The target is the Halobacterial output domain-containing protein from Halobacteriales.

Target sequence: MSMETYRMVITEDEAAEELLVDVYNIDDVIEATERVPYEEYALTSTTESSPDARETDATADVTILDVQVTRVEEAFEVRLLGDREELAVERIADADWGLTNTEA

Starting nanobody binder, numbered sequentially: QVQLVESGGGLVQPGGSLRLSCAASGFRGRGYRLYVMGWFRQAPGQGLEAVAAISASGGTTYYADSVKGRFTISRDNSKNTLYLQMNSLRAEDTAVYYCAAMRGISVGNLEFVPYWGQGTLVTVSS

Predicted starting complex, target first:
Amino acid sequence: MSMETYRMVITEDEAAEELLVDVYNIDDVIEATERVPYEEYALTSTTESSPDARETDATADVTILDVQVTRVEEAFEVRLLGDREELAVERIADADWGLTNTEA
Amino acid sequence: QVQLVESGGGLVQPGGSLRLSCAASGFRGRGYRLYVMGWFRQAPGQGLEAVAAISASGGTTYYADSVKGRFTISRDNSKNTLYLQMNSLRAEDTAVYYCAAMRGISVGNLEFVPYWGQGTLVTVSS
Repeated sequence: MSMETYRMVITEDEAAEELLVDVYNIDDVIEATERVPYEEYALTSTTESSPDARETDATADVTILDVQVTRVEEAFEVRLLGDREELAVERIADADWGLTNTEA
Repeated sequence: QVQLVESGGGLVQPGGSLRLSCAASGFRGRGYRLYVMGWFRQAPGQGLEAVAAISASGGTTYYADSVKGRFTISRDNSKNTLYLQMNSLRAEDTAVYYCAAMRGISVGNLEFVPYWGQGTLVTVSS
């Protein structure tokens, strides 16, 4: 337990229609991962090309890492938590990622 | 569509050298640079073996004990290319070699290996 840098990377798994959140340590070992299926939120992707990955770093001396994804109006908020405190947050807007309501 | 295409395989005598290349395409944005890249191999009648892996930045490498000291993995992120330099080749190195893109260093867990090449055959014989 020492100060370490973590990198949260958010990508789209277009074939699975999911957000994919991976948290890496400095050696590229996955420390946490979360999949967010679009169908659980009645969403689908409308673009042929995947959006650019979103990356953010946090440096902390924490014991427990967690990823929390919250659905808000027309976006996901993706948080990296360390010992239950927010270390980083990214907002993934539907419009930026080509997400639309299924049969809306 | 991500594609990984290996080249450089062939027939070589024991003690010889080969250099494999893997050309990657179809990654979105900075996608190739986000992946740990690796080489796996499968000899006839054998299971799949992780041979070598290299971190996204290229700063950290992993090698199977069977190839350590003989093989060198490297990558060129400006060209989306992965390399494996194979020296001091032995008959036991005969296999189909696969390029793979991994989400992290996870050589024993193929769940984290979303993309594979078609393979290139390396034959080491007198």

Every structure and binding outcome here is a computer prediction, not a measurement.

How does the binder fare with S55→G + R103→A + G104→P + I105→V?

Prediction: It scores below the starting design. In the starting complex, R103 in CDR3 forms a salt bridge with target D22 and hydrogen bonds with target Y24 and T33, while binder I105 pairs its backbone with target D28. Alanine cannot keep the salt bridge, and proline may distort the loop. The mutant has no reliable modelled placement.

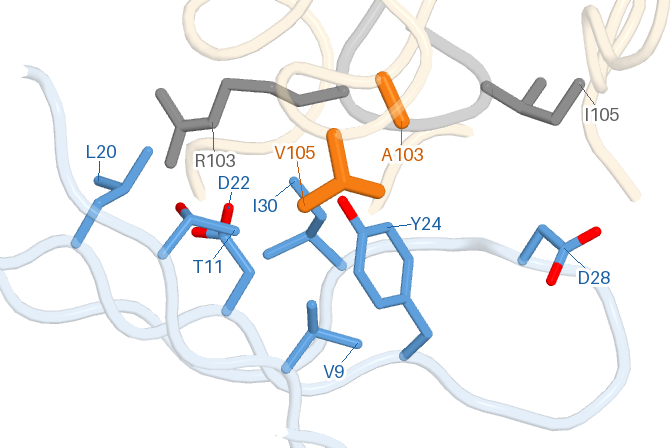
R103→A and I105→V near target D22, Y24 and D28, with old side chains gray, new ones orange and target residues blue. Only one of the repeated predictions is pictured each time, with dashes for its possible hydrogen bonds; the text counts only contacts that most of the models share.

What does R28→H + F112→Y do to the starting design?

Prediction: The pair is predicted to be damaging. Binder R28 in CDR1 hydrogen-bonds to target S50, and F112 in CDR3 rests against target I30. Histidine shortens the first side chain and tyrosine adds a hydroxyl to the second, but the new contacts are uncertain.

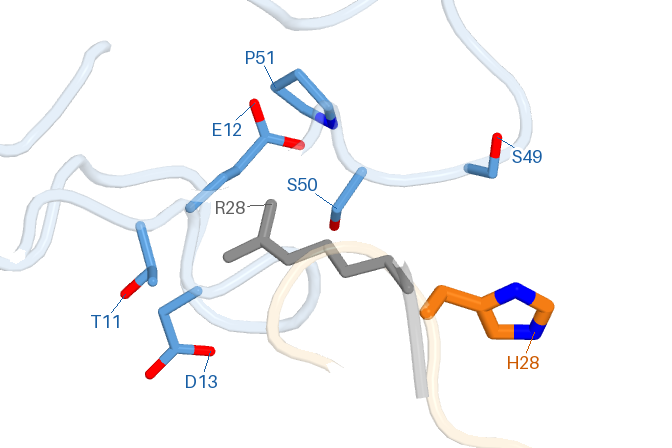
R28→H near target E12, S49 and S50.

How does G29→D + S57→N + R103→L + F112→W compare with the start?

Prediction: This is a poorer predicted binder, with no settled position. Leucine cannot replace arginine's charge pairing with target D22, and the new aspartate may be repelled by target D52, which binder G29 grazes.

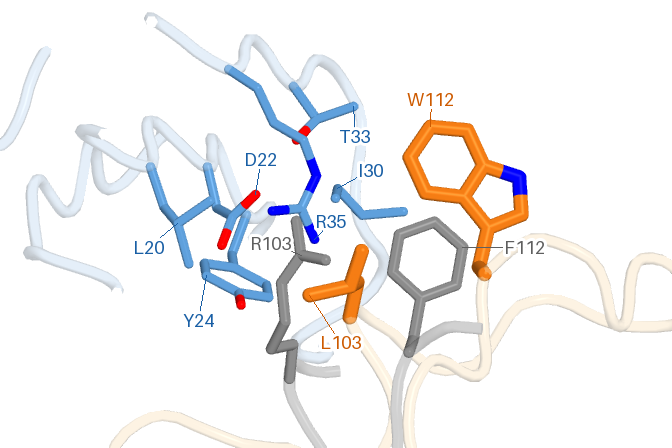
R103→L and F112→W near target D22, I30 and T33.

What follows from R30→N + I105→L?

Prediction: The mutant scores above the start and becomes the working design. Binder R30 has no steady partner, whereas N30 brushes target D52. Binder L105 keeps the backbone hydrogen bond with target D28. Elsewhere, binder L34 gains contact with target A53, and binder R103 loses its backbone bond to target Y24. These small differences do not clearly explain the gain.

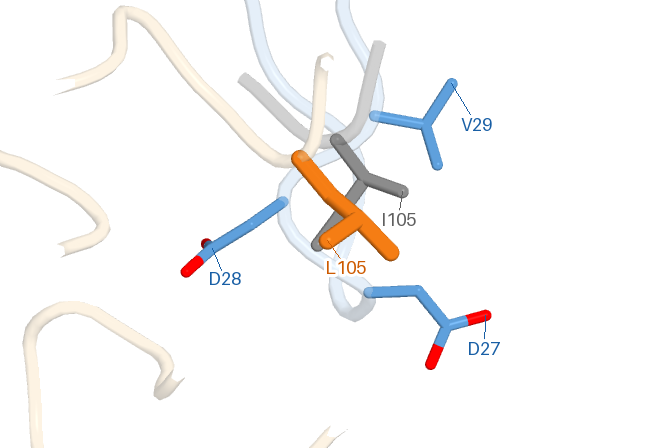
I105→L beside target D27, D28 and V29.

What is the effect of R28→L + G104→V?

Prediction: It is predicted to be very damaging. In the working design, R28 forms a salt bridge with target E14, which leucine cannot make. Binder G104 lies close to target Y24 and D28, where a branched side chain may not fit. No dependable complex emerges.

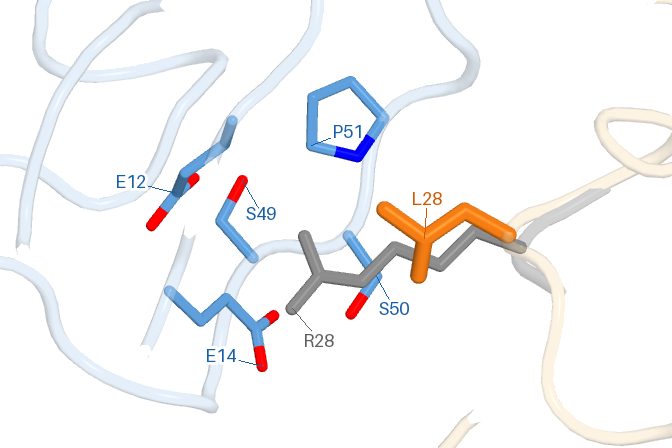
R28→L in overlay near target E14 and S50.

Where does R28→K + L34→R + G104→K + L105→F rank?

Prediction: It scores far below the working design, and its placement is uncertain. Lysine preserves the charge at binder position 28, but arginine brings a charge to where L34 nestles against target V9, A53 and E55. The larger CDR3 residues may also strain the backbone pairing with target D28.

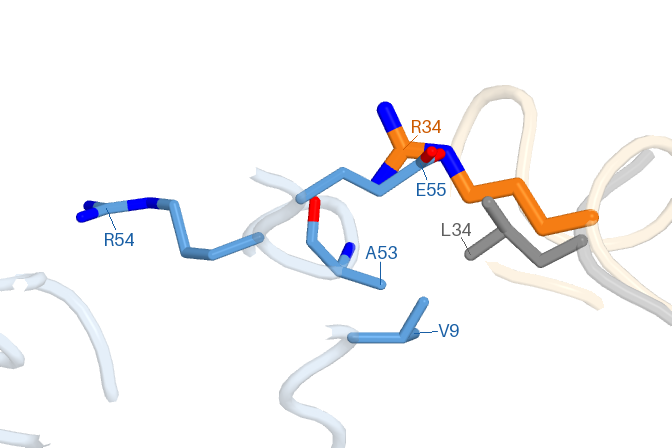
L34→R in overlay near target V9, A53 and E55.

How does the binder respond to R28→Q + N30→H?

Prediction: It becomes a much poorer predicted binder and cannot be placed reliably. Glutamine can hydrogen-bond but has no charge to pair with target E14. That may matter more than altering binder N30, which only skims target D52, though the changes are not tested separately.

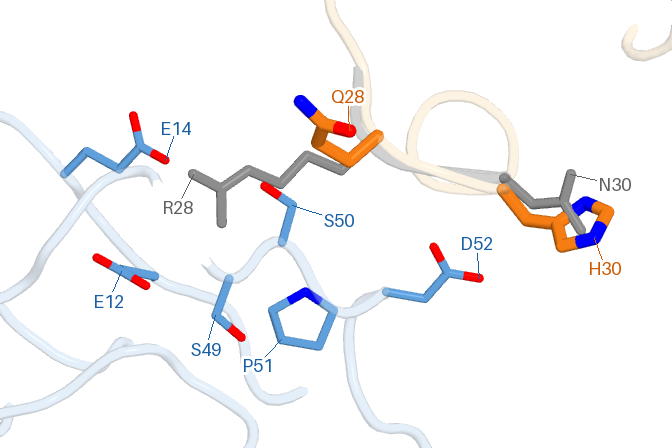
R28→Q and N30→H in overlay near target E14, S50 and D52.

What happens with L34→Y + A56→K + L105→H + F112→S?

Prediction: Together these are predicted to be highly damaging. Binder A56 and L105 both make backbone hydrogen bonds to target D28, which the new side chains could disturb. Serine also removes the ring that covers target I30. With no trustworthy mutant structure, both explanations are inferences.

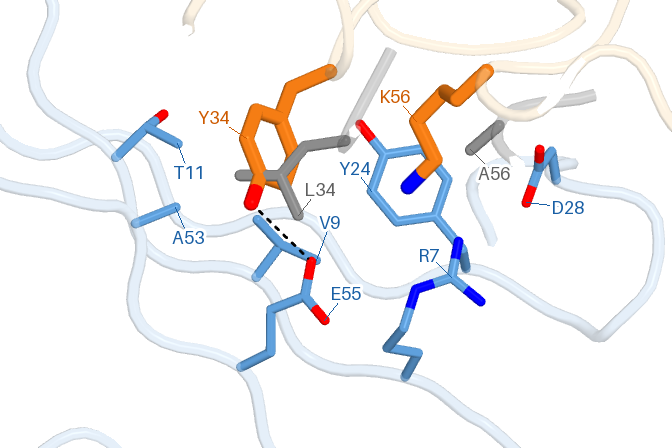
L34→Y and A56→K near target V9, D28, A53 and E55.

How does G29→R + L34→R + L105→I + N109→D perform?

Prediction: It scores far below the working design, with unresolved contacts. Binder L34 again gives up its hydrophobic fit against target V9 and A53, and replacing G29 may affect its backbone bond to target D52. Binder N109 has no steady partner, but aspartate adds negative charge to a binder facing an acidic site.

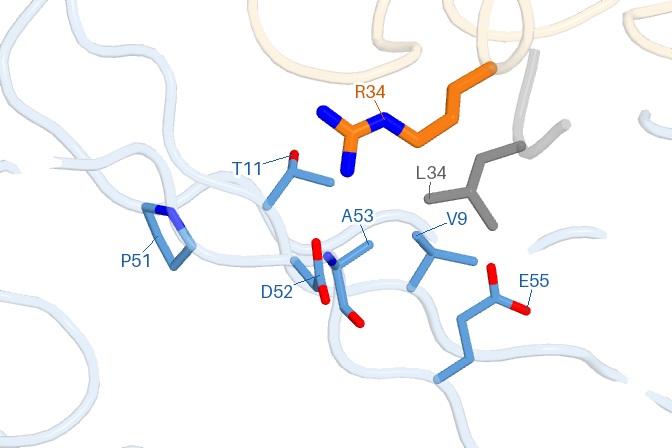
L34→R near target V9, A53 and E55.

What comes of R28→K + R103→G?

Prediction: The result is a far poorer predicted binder with no clear docking position. Glycine removes the whole side chain that reaches target L20, D22 and T33. This seems the harsher change, although lysine may also fail to reproduce arginine's geometry at target E14.

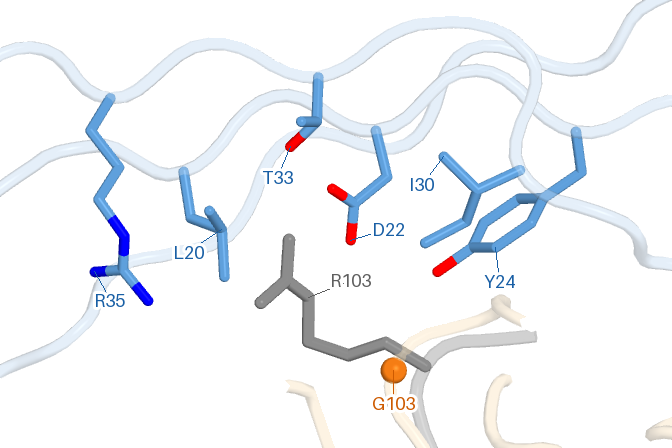
R103→G in overlay near target L20, D22 and T33.

How does R28→Y + N30→R compare with the working design?

Prediction: It scores below it. Tyrosine still leans on target S50 but loses the salt bridge to target E14. Binder R30 now touches target T11, pairs with D22 and hydrogen-bonds to Y24, and binder R103 regains its backbone bond to that tyrosine. The lost bridge may outweigh these additions; more contacts need not mean better predicted binding.

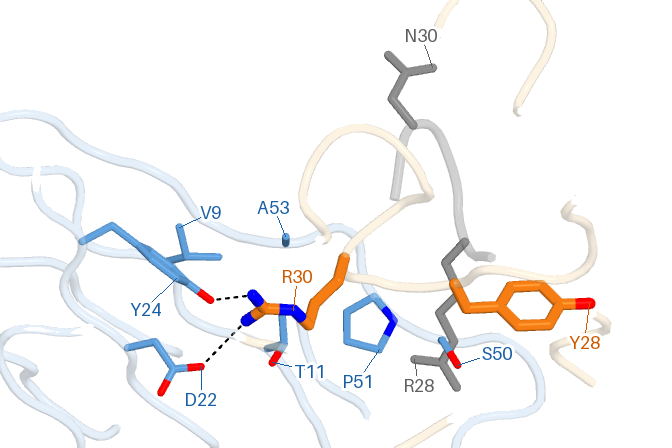
R28→Y and N30→R near target T11, D22, Y24 and S50.

What does A56→Y + R103→I do?

Prediction: These changes are predicted to be severely damaging. Isoleucine offers neither a charge for target D22 nor a side-chain hydrogen bond for target T33. Tyrosine may crowd CDR2 where it meets target D28, though the mutant's placement is too uncertain to tell.

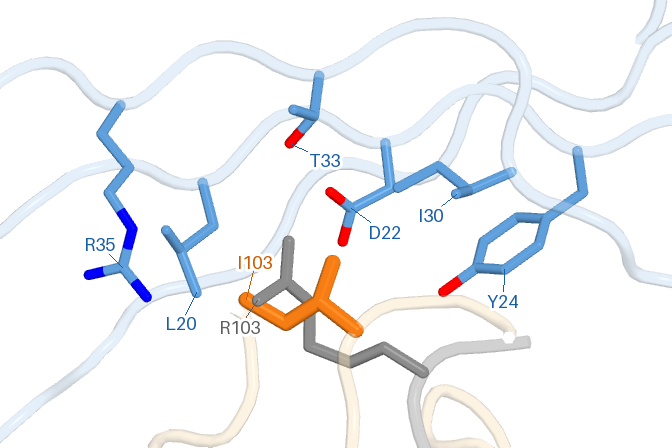
R103→I near target L20, D22 and T33.

How does R28→S + F112→N fare?

Prediction: It scores far below the working design and yields no convincing complex. Small polar residues replace both the charged partner of target E14 and the aromatic partner of target I30, probably weakening the modelled hold of CDR1 and CDR3 at once.

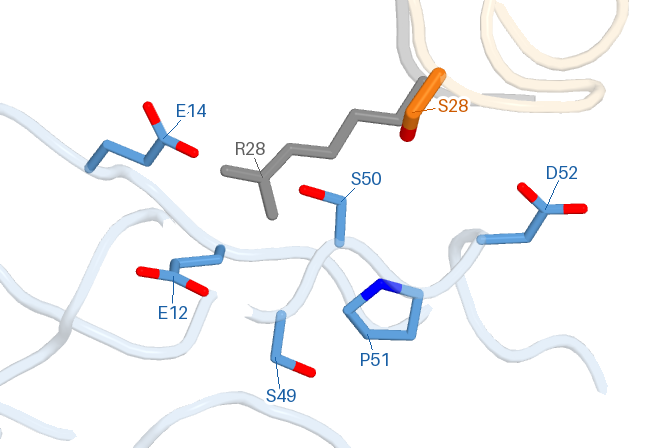
R28→S in overlay near target E14 and S50.

What results from N30→R + S55→D + G104→I + L105→T?

Prediction: This mutant is a much poorer predicted binder, without a defined placement. Binder S55, G104 and L105 all lie by target D28. Aspartate could repel that residue, while two β-branched side chains could bend CDR3 away from its backbone hydrogen bond.

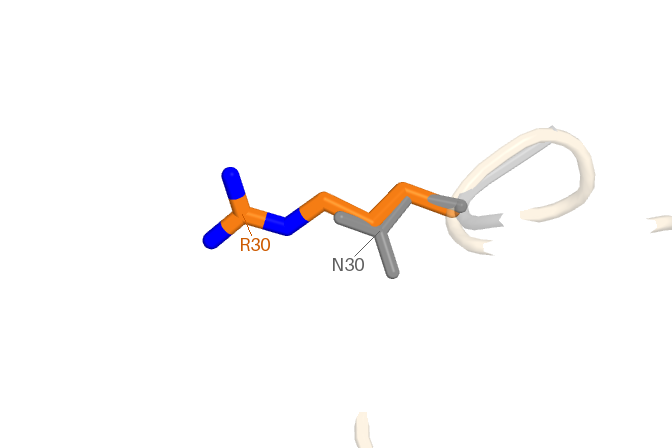
N30→R in overlay, with no target residue near enough to draw.

What is the effect of G29→R + S106→N?

Prediction: The pair is predicted to be advantageous, and both changes join the working design. Where binder G29 offers a backbone bond to target D52, arginine makes a salt bridge with it and hydrogen-bonds to the backbone of target S50. Binder S106 has no steady partner, but asparagine lies against target V29 and I30 and bonds to the latter's backbone.

Other contacts adjust: binder S55 settles against target D28 and binder F112 reaches target T33, while binder R28, L34 and V36 lose some packing. Either change could drive the gain, and the earlier mutant containing G29→R may have suffered from its other changes.

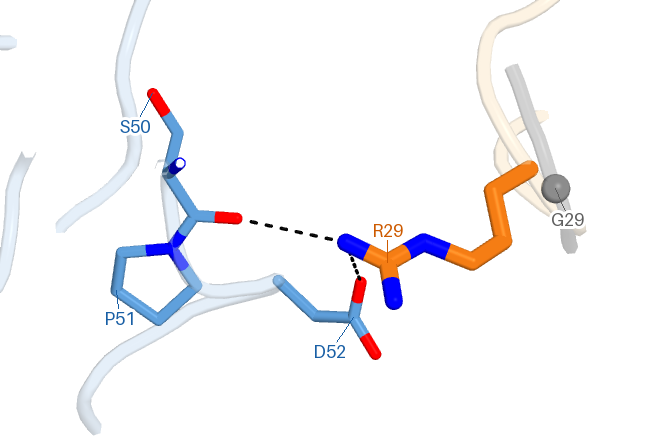
G29→R in overlay near target S50, P51 and D52.

Where does S55→H + R103→M rank?

Prediction: It scores far below the new working design, with no reliable bound arrangement. Methionine is long and flexible like arginine but cannot form the salt bridge to target D22. Histidine may be too bulky for serine's place against target D28.

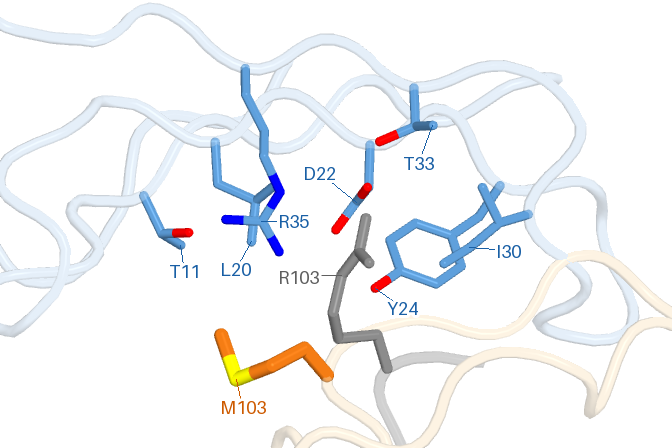
R103→M in overlay near target L20, D22 and T33.

What happens with N30→R + V36→A + A56→S + F112→Y?

Prediction: This is a better predicted binder, and all four changes are carried forward. Binder position 30 goes from having no steady partner to touching target T11 and making a backbone bond with target E14. Binder Y112 keeps the contact with target I30 but not T33, while binder A36 and S56 make no lasting contact.

The whole binder also shifts: its R29 trades target D52 for E12, its V2 meets target E14, and its R103 leaves target L20. The gain may reflect this repositioning and cannot be credited to one change.

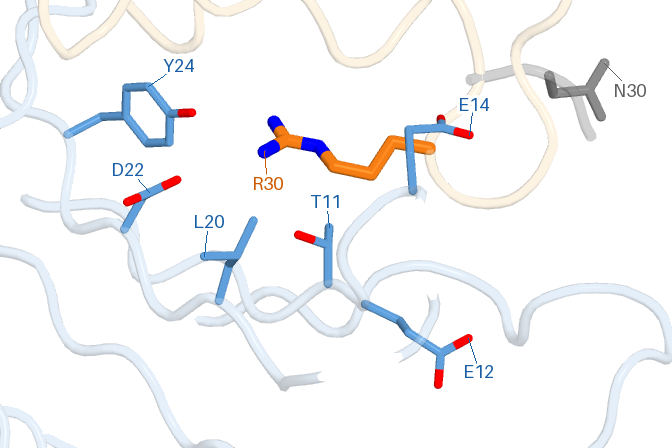
N30→R in overlay near target T11, E12 and E14.

How does the binder respond to R103→D + L105→P?

Prediction: The combination is predicted to be very damaging, and the mutant's position is unresolved. Aspartate would face target D22 with a like charge, and nearby target R35 apparently does not compensate. Proline lacks a backbone NH and restricts the loop, which may break the pairing with target D28.

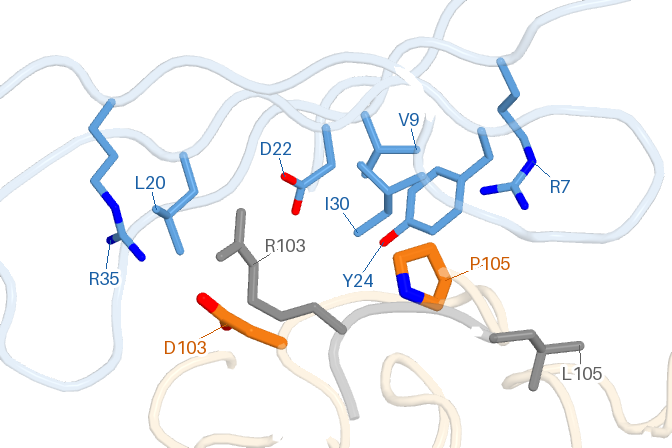
R103→D and L105→P in overlay near target D22, Y24 and R35.

The best design overall carries G29→R + V36→A + A56→S + I105→L + S106→N + F112→Y, with position 30 back to arginine. It scores far above the start, and its interface is modelled with confidence.

Final sequence: QVQLVESGGGLVQPGGSLRLSCAASGFRRRGYRLYAMGWFRQAPGQGLEAVAAISSSGGTTYYADSVKGRFTISRDNSKNTLYLQMNSLRAEDTAVYYCAAMRGLNVGNLEYVPYWGQGTLVTVSS

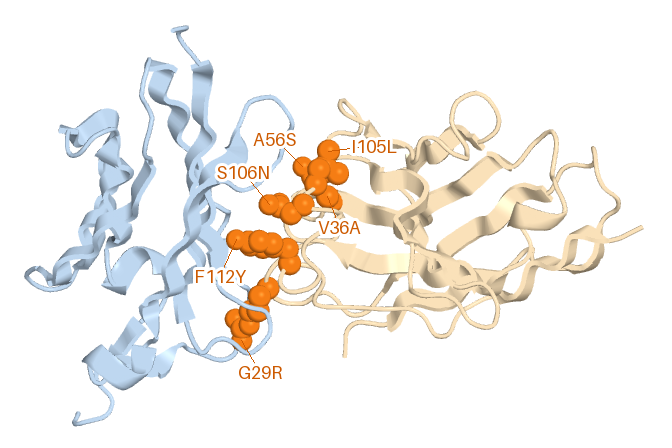
The whole final complex, with the target pale blue, the binder pale orange and side chains that differ from the start as orange spheres.

For this target, the predictions favor an arginine-rich CDR1 against the acidic stretch from E12 to E14. Binder R29 supplies a salt bridge, and R28, R29 and R30 all make backbone bonds with target E14. In CDR3 they favor R103 for target D22 and T33, glycine at 104, and leucine at 105 with its backbone paired to target D28. Binder N106 and an aromatic F or Y at 112 cover target I30. Leucine at binder position 34 suits target A53, and small residues at 55 and 56 appear to leave room for target D28.

The predictions disfavor replacing binder R28 or R103, giving position 104 a side chain, placing bulky or charged residues at 34, 55 or 56, and removing the ring at 112. Because every mutant combines changes, these preferences are inferred from recurring patterns and modelled contacts.